# Mutating an antibody Fv against a DUF1330 protein

The target is a DUF1330 domain-containing protein from Bacteroidota.

Target sequence: MDDYIINVGKIEEWQMIKDIPSLDELFQRAKRVLVGGGTVALVREQRDGTSYRFEEFTNLDDFETYKRNVYKYLVE

Starting Fv, numbered sequentially along each chain: VH: QVQLQQPGTDLVKPGASVKLSCKASGYTFTYGWMHWVKQRPGQGLEWIGNILSLVDLVNQNEKFKNKATLTVDKSSSTAYMHLSSLTSEDSAVYYCAIRVDNRYYWGQGTTLTVSS VL: DIVMTQSQKFMSTSVGDRVSVTCKASQNVGSKLAWYQQKPGQSPKALIYSATSRQSGVPDRFTGSGSGTDFTLTISDVQSEDLTEYFCEQSVQLPKTFGGGTKLEIK

A model of the two together, with the target as the first chain:
Amino acid sequence: MDDYIINVGKIEEWQMIKDIPSLDELFQRAKRVLVGGGTVALVREQRDGTSYRFEEFTNLDDFETYKRNVYKYLVE
Amino acid sequence: QVQLQQPGTDLVKPGASVKLSCKASGYTFTYGWMHWVKQRPGQGLEWIGNILSLVDLVNQNEKFKNKATLTVDKSSSTAYMHLSSLTSEDSAVYYCAIRVDNRYYWGQGTTLTVSS
Amino acid sequence: DIVMTQSQKFMSTSVGDRVSVTCKASQNVGSKLAWYQQKPGQSPKALIYSATSRQSGVPDRFTGSGSGTDFTLTISDVQSEDLTEYFCEQSVQLPKTFGGGTKLEIK
Repeated sequence: MDDYIINVGKIEEWQMIKDIPSLDELFQRAKRVLVGGGTVALVREQRDGTSYRFEEFTNLDDFETYKRNVYKYLVE
Repeated sequence: QVQLQQPGTDLVKPGASVKLSCKASGYTFTYGWMHWVKQRPGQGLEWIGNILSLVDLVNQNEKFKNKATLTVDKSSSTAYMHLSSLTSEDSAVYYCAIRVDNRYYWGQGTTLTVSS
Repeated sequence: DIVMTQSQKFMSTSVGDRVSVTCKASQNVGSKLAWYQQKPGQSPKALIYSATSRQSGVPDRFTGSGSGTDFTLTISDVQSEDLTEYFCEQSVQLPKTFGGGTKLEIK
């Protein structure tokens, strides 16, 4: 079972430009992985090109909480 | 084209409750933050709160936390605001509003009169 | 809450004049400032977003300027339909807050 990797730098970019369709597509993909029994991991790329994994989700409720917090930053 | 449709008037008695509606069309309803705004005669505008139905996220002005409750019906693309324990201070025009592609759209407003 | 102040509630002007409506924020709102026009009995109509960007369909005579805390809506070549009320809104933080309004009337 493969992990689904979310680069939070990309999330932050989409938050800045208010790109809800891209966020929705990403979160729908992550939801399918969780429903299928997979893991969703958050990573941050560092300036030397390496990735730091700092959060993992294996249940939908915890992931939905993260997702709602992402959308809070898009209020217009 | 984006449209927000609101009933024109509502007359209610003090102490009652009312549910104001805002029917949306012309955009992806679940992607839009629906805002509610109060305007009393001769007064400024007050932001009540907003709702994003994609994730059932509500932000609300603390001033209205015990007065207004925001909900949606996704199947009809309709936003609702429930106002409770009505007093004369609640007599106002209530607008729904949205921003789509950097354009702001407002409903025509519902004039609520709270009178004995 | 950020307080938005429009110090002049009424301003007198004439058709063809140039008039400036001001708005002051109690703290820095960057460029997250909008201007609205509201005619009696109508809903607000957005004129300017992001402090300086004219919304599509708004005449060139409406110009927004300023950033931070001090903002101005300038109407050049005032038309009779412009003799109505204008107010600003900040959207940098919740709750969103509005200025008290400035009514333009015939001199």

Every structure and every mutation's effect here is inferred from computer prediction, not measured.

## VL Leu94Phe

Is VL Leu94Phe affinity-enhancing, affinity-reducing or neutral? It is predicted to reduce affinity. Leu94, in CDR-L3, rests against target Val75, and with phenylalanine no reliable binding pose emerges. Both side chains are hydrophobic, so the ring's bulk may be the difficulty. The starting design remains the incumbent, our best so far.

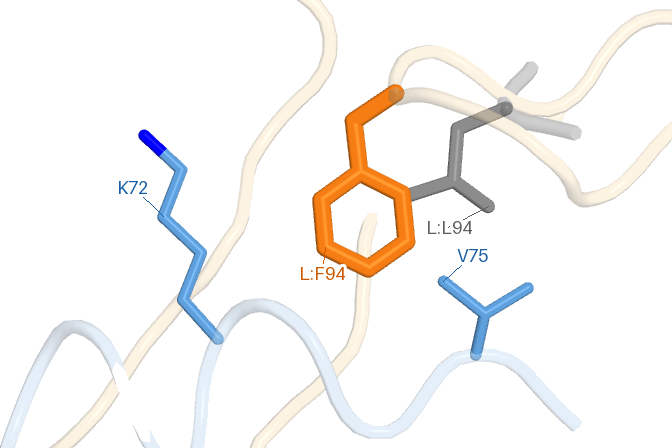
VL Leu94Phe beside target Lys72 and Val75, with the old side chain gray, the new one orange and target residues blue. The close-ups each come from a single predicted structure, whose polar contacts are dashed; the text goes by what most predictions agree on, which may be fewer bonds.

## VH Asn50Gly/Leu52Ile

Briefly, what does VH Asn50Gly/Leu52Ile do to binding? It impairs predicted binding. In CDR-H2, Asn50 grazes target Val75 and Leu52 lies against target Tyr71; the variant cannot be placed with confidence. Glycine may loosen the loop, or isoleucine's branching may fit the ring poorly. Neither is kept.

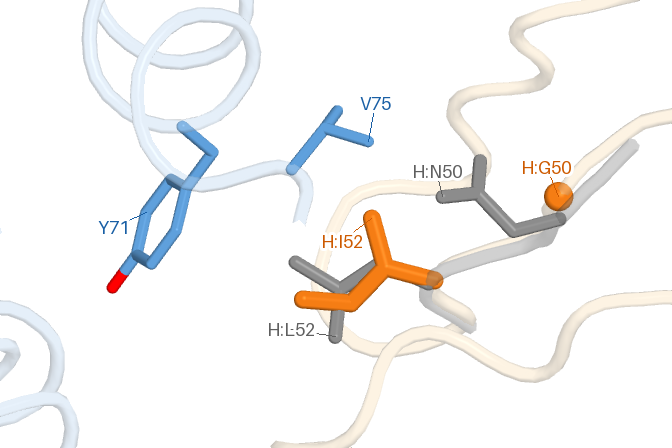
VH Asn50Gly/Leu52Ile with target Tyr71 and Val75.

## VH Leu52Arg/VL Leu94Val

If we introduce VH Leu52Arg/VL Leu94Val, should we expect improvement? No, expect a steep decline. The VH leucine meets target Tyr71 and the VL leucine target Val75, and their replacement leaves the pose uncertain. Arginine's broad tip may fit badly, or valine may fall short of its partner. The incumbent stays.

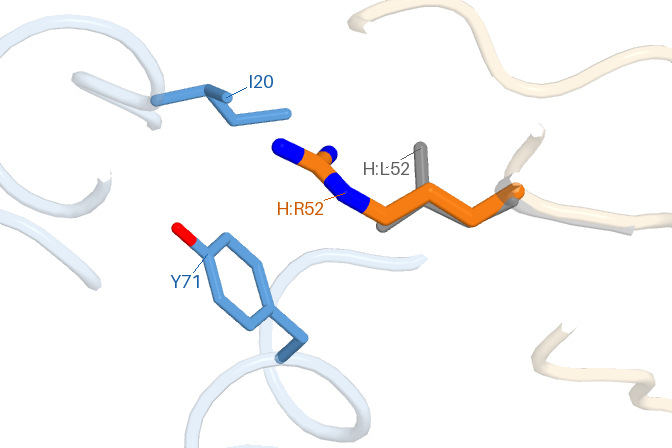
VH Leu52Arg, overlaid on the earlier pose, with target Ile20 and Tyr71.

## VH Tyr31Arg

Following VH Tyr31Arg, how does the binder compare with the incumbent? It is predicted to bind far worse. Tyr31, in CDR-H1, lies against target Ile20, Pro21 and Asp24, hydrogen-bonding to the aspartate. Arginine could in principle pair with that acid, yet it yields no dependable pose and is dropped. Perhaps a long, charged side chain suits this partly nonpolar patch poorly.

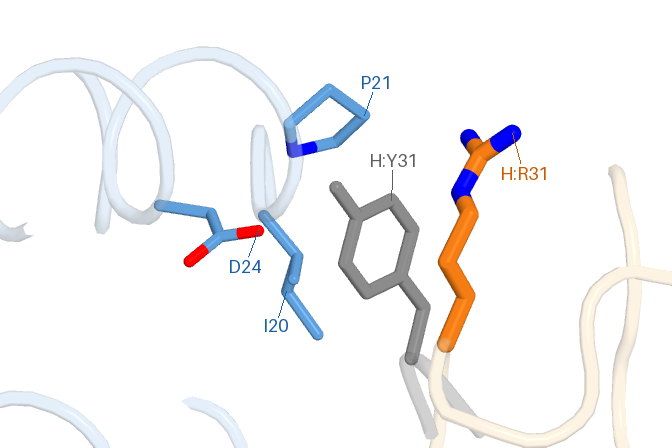
VH Tyr31Arg, overlaid on the earlier pose, with target Ile20, Pro21 and Asp24.

## VH Leu52Lys/Arg99Lys

Is the VH Leu52Lys/Arg99Lys variant worse at binding than the incumbent? No, it is predicted to be better. Lys52 keeps leucine's contact with target Tyr71 and adds a salt bridge to target Asp24: a slender hydrocarbon stem with a charged tip can serve both. In CDR-H3, Lys99 retains arginine's salt bridge to target Glu76, though here without the packing.

The pose also shifts. VH Trp33 now meets target Tyr71, VH Leu54 target Gln28, and VH Val55 target Asp24, while VH Tyr31 loses its hold. The new salt bridge plausibly helps, but the mutations arrive together and neither can take sole credit. Both carry forward.

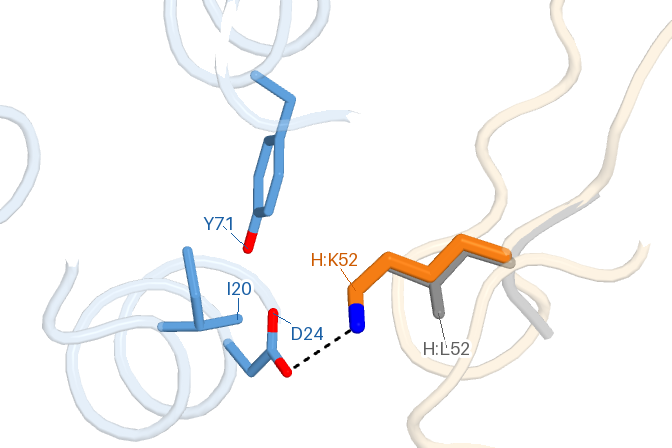
VH Leu52Lys with target Ile20, Asp24 and Tyr71, the old binder overlaid on the new pose.

## VH Tyr31Gln

Does VH Tyr31Gln damage binding? It doesn't; predicted binding improves. In the shifted pose, neither tyrosine nor glutamine touches the target consistently, so the contacts do not explain the gain. Gln31 joins the incumbent.

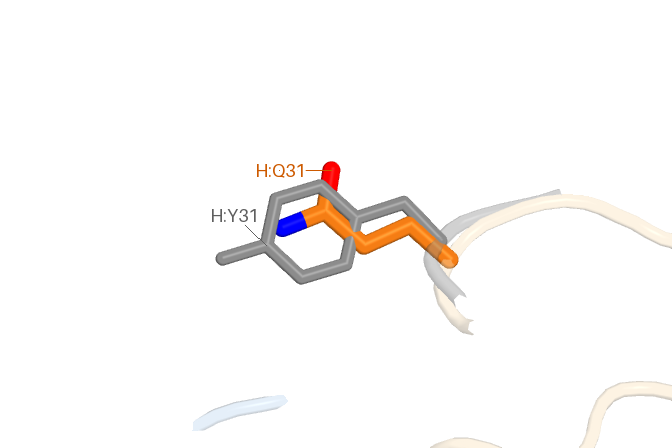
VH Tyr31Gln, with no target residue near enough to draw.

## VH Leu54Val/Leu57Ile

How would you categorise the effect of VH Leu54Val/Leu57Ile on affinity? The prediction is affinity-enhancing. Val54 preserves leucine's contacts with target Asp24 and Gln28. Ile57 still lies against target Lys67 and Tyr71, but gives up target Arg68. Both newcomers branch close to the backbone, which might steady CDR-H2, although their contributions cannot be separated. Both are kept.

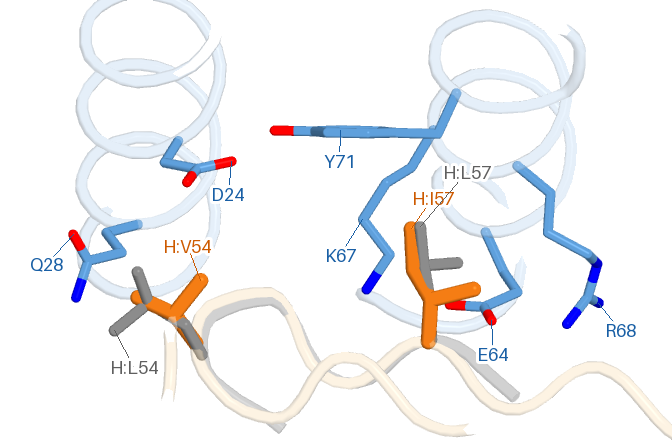
VH Leu54Val/Leu57Ile with target Asp24, Gln28, Lys67, Arg68 and Tyr71.

## VH Tyr104Met

In short, what does VH Tyr104Met mean for binding? A predicted improvement. This CDR-H3 position has no lasting contact with the target before or after, so the contacts offer no reason and the effect may be indirect. Met104 carries forward.

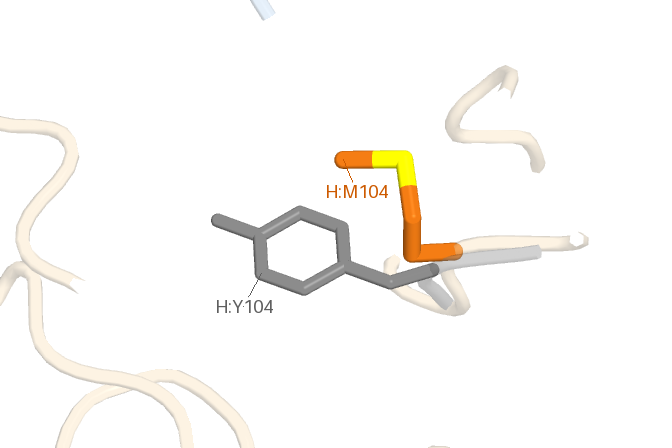
VH Tyr104Met, with no target residue close enough to show.

## VL Lys96Glu

Should we expect a better binder from VL Lys96Glu? No, expect a much weaker one. Lys96, in CDR-L3, only brushes target Glu76, yet glutamate leaves no trustworthy pose. Placing an acid beside an acid probably causes repulsion, which needs no tight contact. Lysine stays.

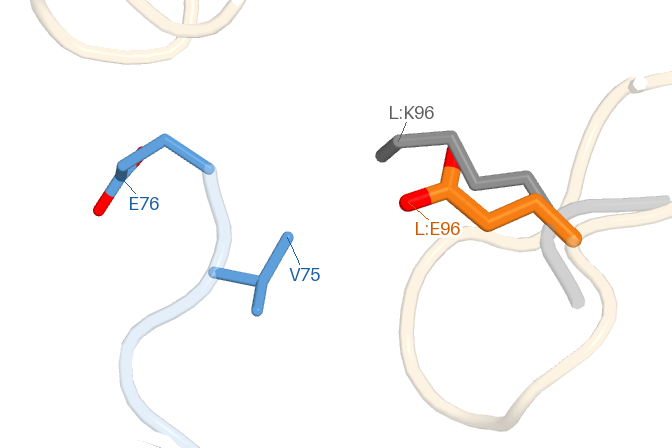
VL Lys96Glu, overlaid on the earlier pose, with target Val75 and Glu76.

## VH Val55Arg/Asn59Asp

After VH Val55Arg/Asn59Asp, where does the binder stand against the incumbent? Its predicted binding is far worse. In CDR-H2, Val55 nestles against target Asp24 and Tyr71 and makes a backbone hydrogen bond to target Lys67, while Asn59 hydrogen-bonds to target Arg68. The variant has no convincing placement and is discarded. Arginine may crowd valine's space, though the aspartate could also contribute.

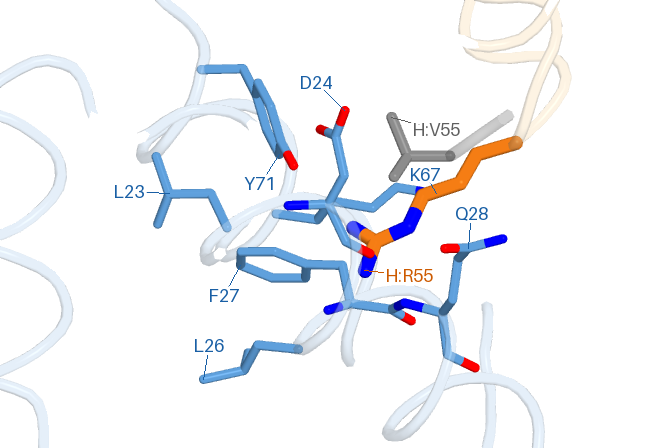
VH Val55Arg, overlaid on the earlier pose, with target residues including Asp24, Phe27, Lys67 and Tyr71.

## VH Lys52Val

Does the VH Lys52Val variant bind worse than the incumbent? Yes, far worse by prediction. Lys52 bridges to target Asp24 while lying against target Tyr71. Valine has neither the charge nor the reach, and the pose becomes uncertain. This single mutation supports the inference that lysine's double role matters, and Lys52 remains.

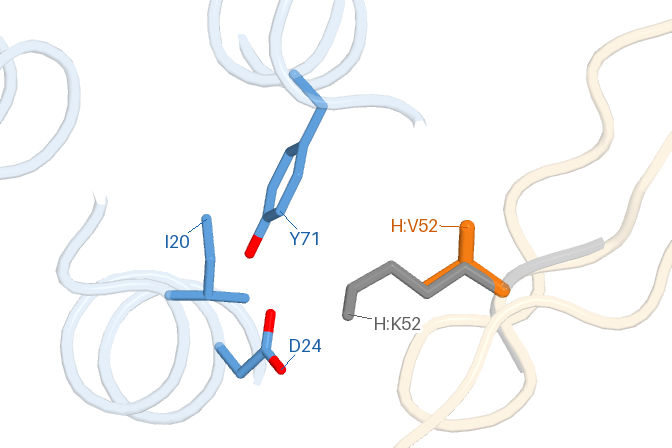
VH Lys52Val, overlaid on the earlier pose, with target Ile20, Asp24 and Tyr71.

## VH Asp56Phe/Ile57Ser

Would you judge VH Asp56Phe/Ile57Ser harmful to binding? It is; predicted binding suffers greatly. In CDR-H2, Asp56 forms a salt bridge with target Lys31, and Ile57 rests on target Lys67 and Tyr71. Phenylalanine removes the charge and serine much of the nonpolar surface. Either loss could explain why no reliable pose appears, and neither mutation is kept.

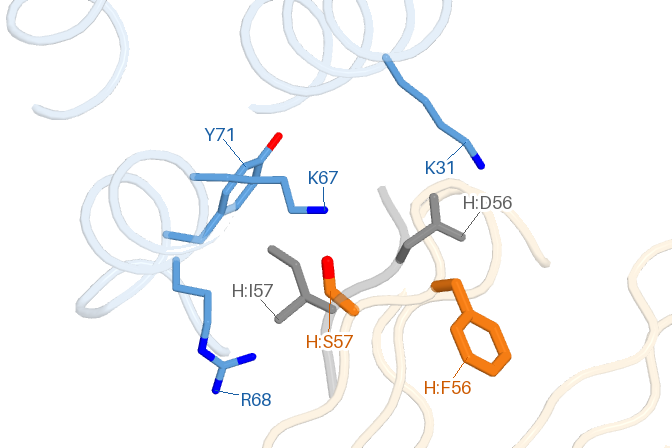
VH Asp56Phe/Ile57Ser, overlaid on the earlier pose, with target Lys31, Lys67, Arg68 and Tyr71.

## VH Ile57Asp

Does VH Ile57Asp enhance affinity, reduce it or leave it alone? It sharply reduces predicted affinity. An acid might look attractive near target Lys67, but the variant cannot be confidently positioned. Isoleucine's packing against that lysine and target Tyr71 appears to matter more than a possible charge pair. Ile57 stays.

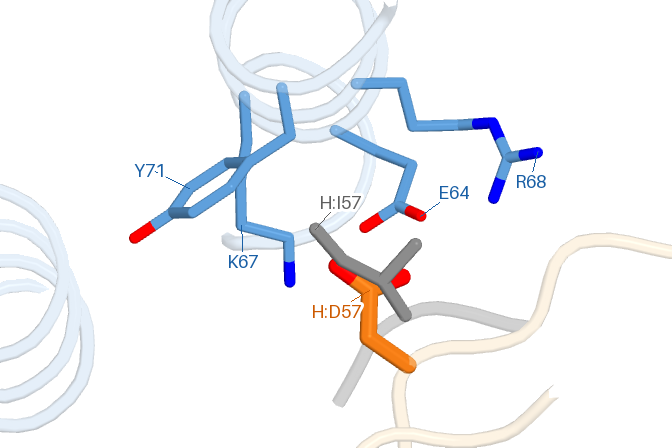
VH Ile57Asp, overlaid on the earlier pose, with target Glu64, Lys67, Arg68 and Tyr71.

## VH Val54Ile

Briefly, how does VH Val54Ile affect binding? Hardly at all, the prediction says. Isoleucine touches target Asp24 and Gln28 just as valine does, so the extra carbon seems tolerated without adding anything. The incumbent keeps Val54.

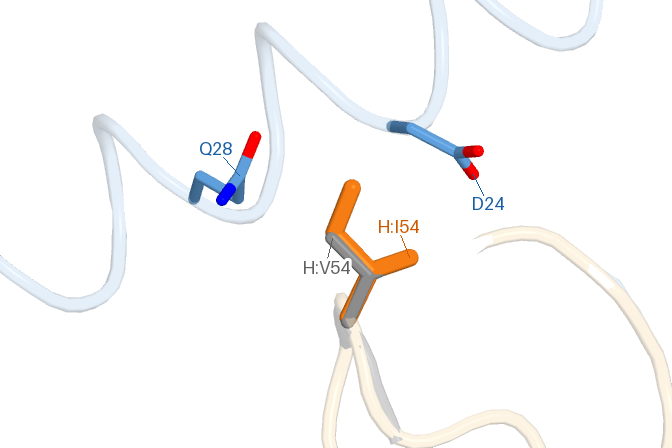
VH Val54Ile with target Asp24 and Gln28.

## VH Asp56Leu/Ile57Leu

If we make VH Asp56Leu/Ile57Leu, should the binder improve? No, a large decline is expected. Leu56 merely skims target Lys31 and Lys67, and the salt bridge to Lys31 is gone. Leu57 keeps contact with target Lys67 and Tyr71 and regains target Arg68. The lost charge pair is a likely cause, though this variant also undoes part of an earlier favorable pair. The incumbent stands.

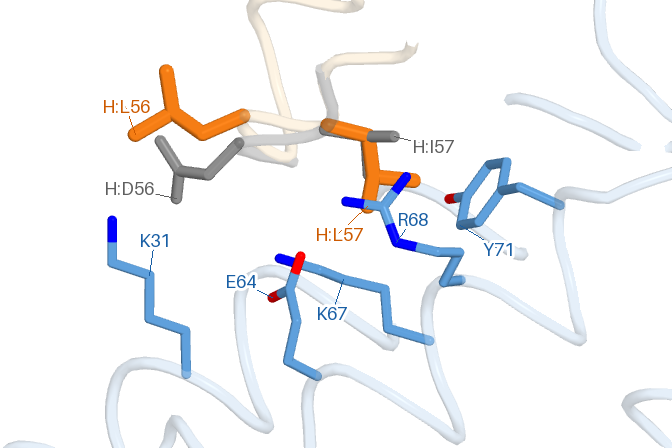
VH Asp56Leu/Ile57Leu with target Lys31, Glu64, Lys67, Arg68 and Tyr71.

## VH Asp56Tyr/Lys99Arg

With VH Asp56Tyr/Lys99Arg, how does binding compare with the incumbent's? It is computed to be far weaker. Tyr56 trades the salt bridge to target Lys31 for glancing contact with target Glu64 and Lys67. Arg99 still lies against target Glu76 but lacks a salt bridge, although arginine makes one in the starting design. Either lost bridge may matter, and neither mutation is retained.

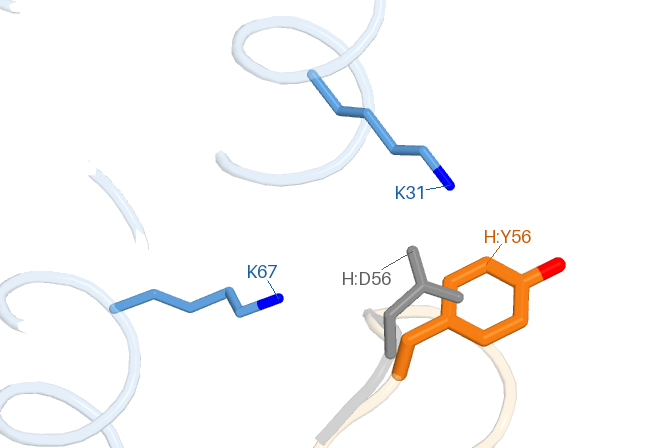
VH Asp56Tyr with target Lys31 and Lys67.

## The resulting design and what the target wants

The best design overall carries VH Tyr31Gln/Leu52Lys/Leu54Val/Leu57Ile/Arg99Lys/Tyr104Met, with VL unchanged. It is predicted to bind far better than the start, through a confidently modelled interface.

Final sequence: VH: QVQLQQPGTDLVKPGASVKLSCKASGYTFTQGWMHWVKQRPGQGLEWIGNIKSVVDIVNQNEKFKNKATLTVDKSSSTAYMHLSSLTSEDSAVYYCAIKVDNRMYWGQGTTLTVSS VL: DIVMTQSQKFMSTSVGDRVSVTCKASQNVGSKLAWYQQKPGQSPKALIYSATSRQSGVPDRFTGSGSGTDFTLTISDVQSEDLTEYFCEQSVQLPKTFGGGTKLEIK

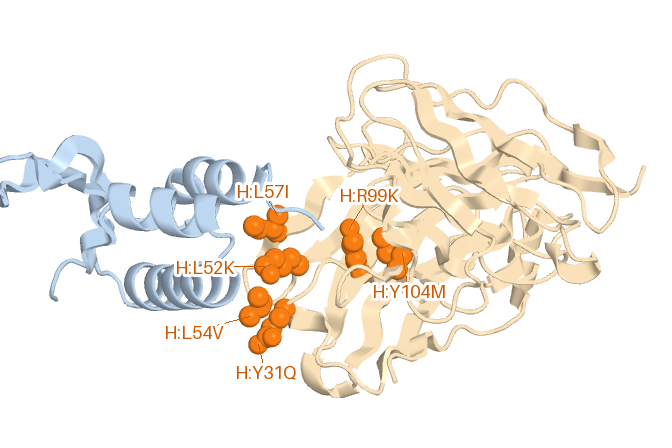
The final complex, with the target pale blue, the binder pale orange and side chains that differ from the start as orange spheres.

The predictions favor an interface centered on CDR-H2. Around target Tyr71, they favor nonpolar packing from VH Trp33, Val55 and Ile57, together with VH Lys52, which also reaches target Asp24. VH position 54 accepts valine or isoleucine about equally. Complementary charges complete the site, with VH Asp56 facing target Lys31 and VH Lys99 facing target Glu76. VH Asn59 hydrogen-bonds to target Arg68, and VL Leu94 covers target Val75. VH Gln31 and Met104 are preferred for reasons the contacts leave open.

The predictions argue against valine at VH 52, an acid at VH 57 or VL 96, and phenylalanine at VL 94. On the less direct evidence of paired mutations, they also discourage arginine at VH 52 or 55, and trading the charge of VH Asp56 for a bulky, uncharged side chain.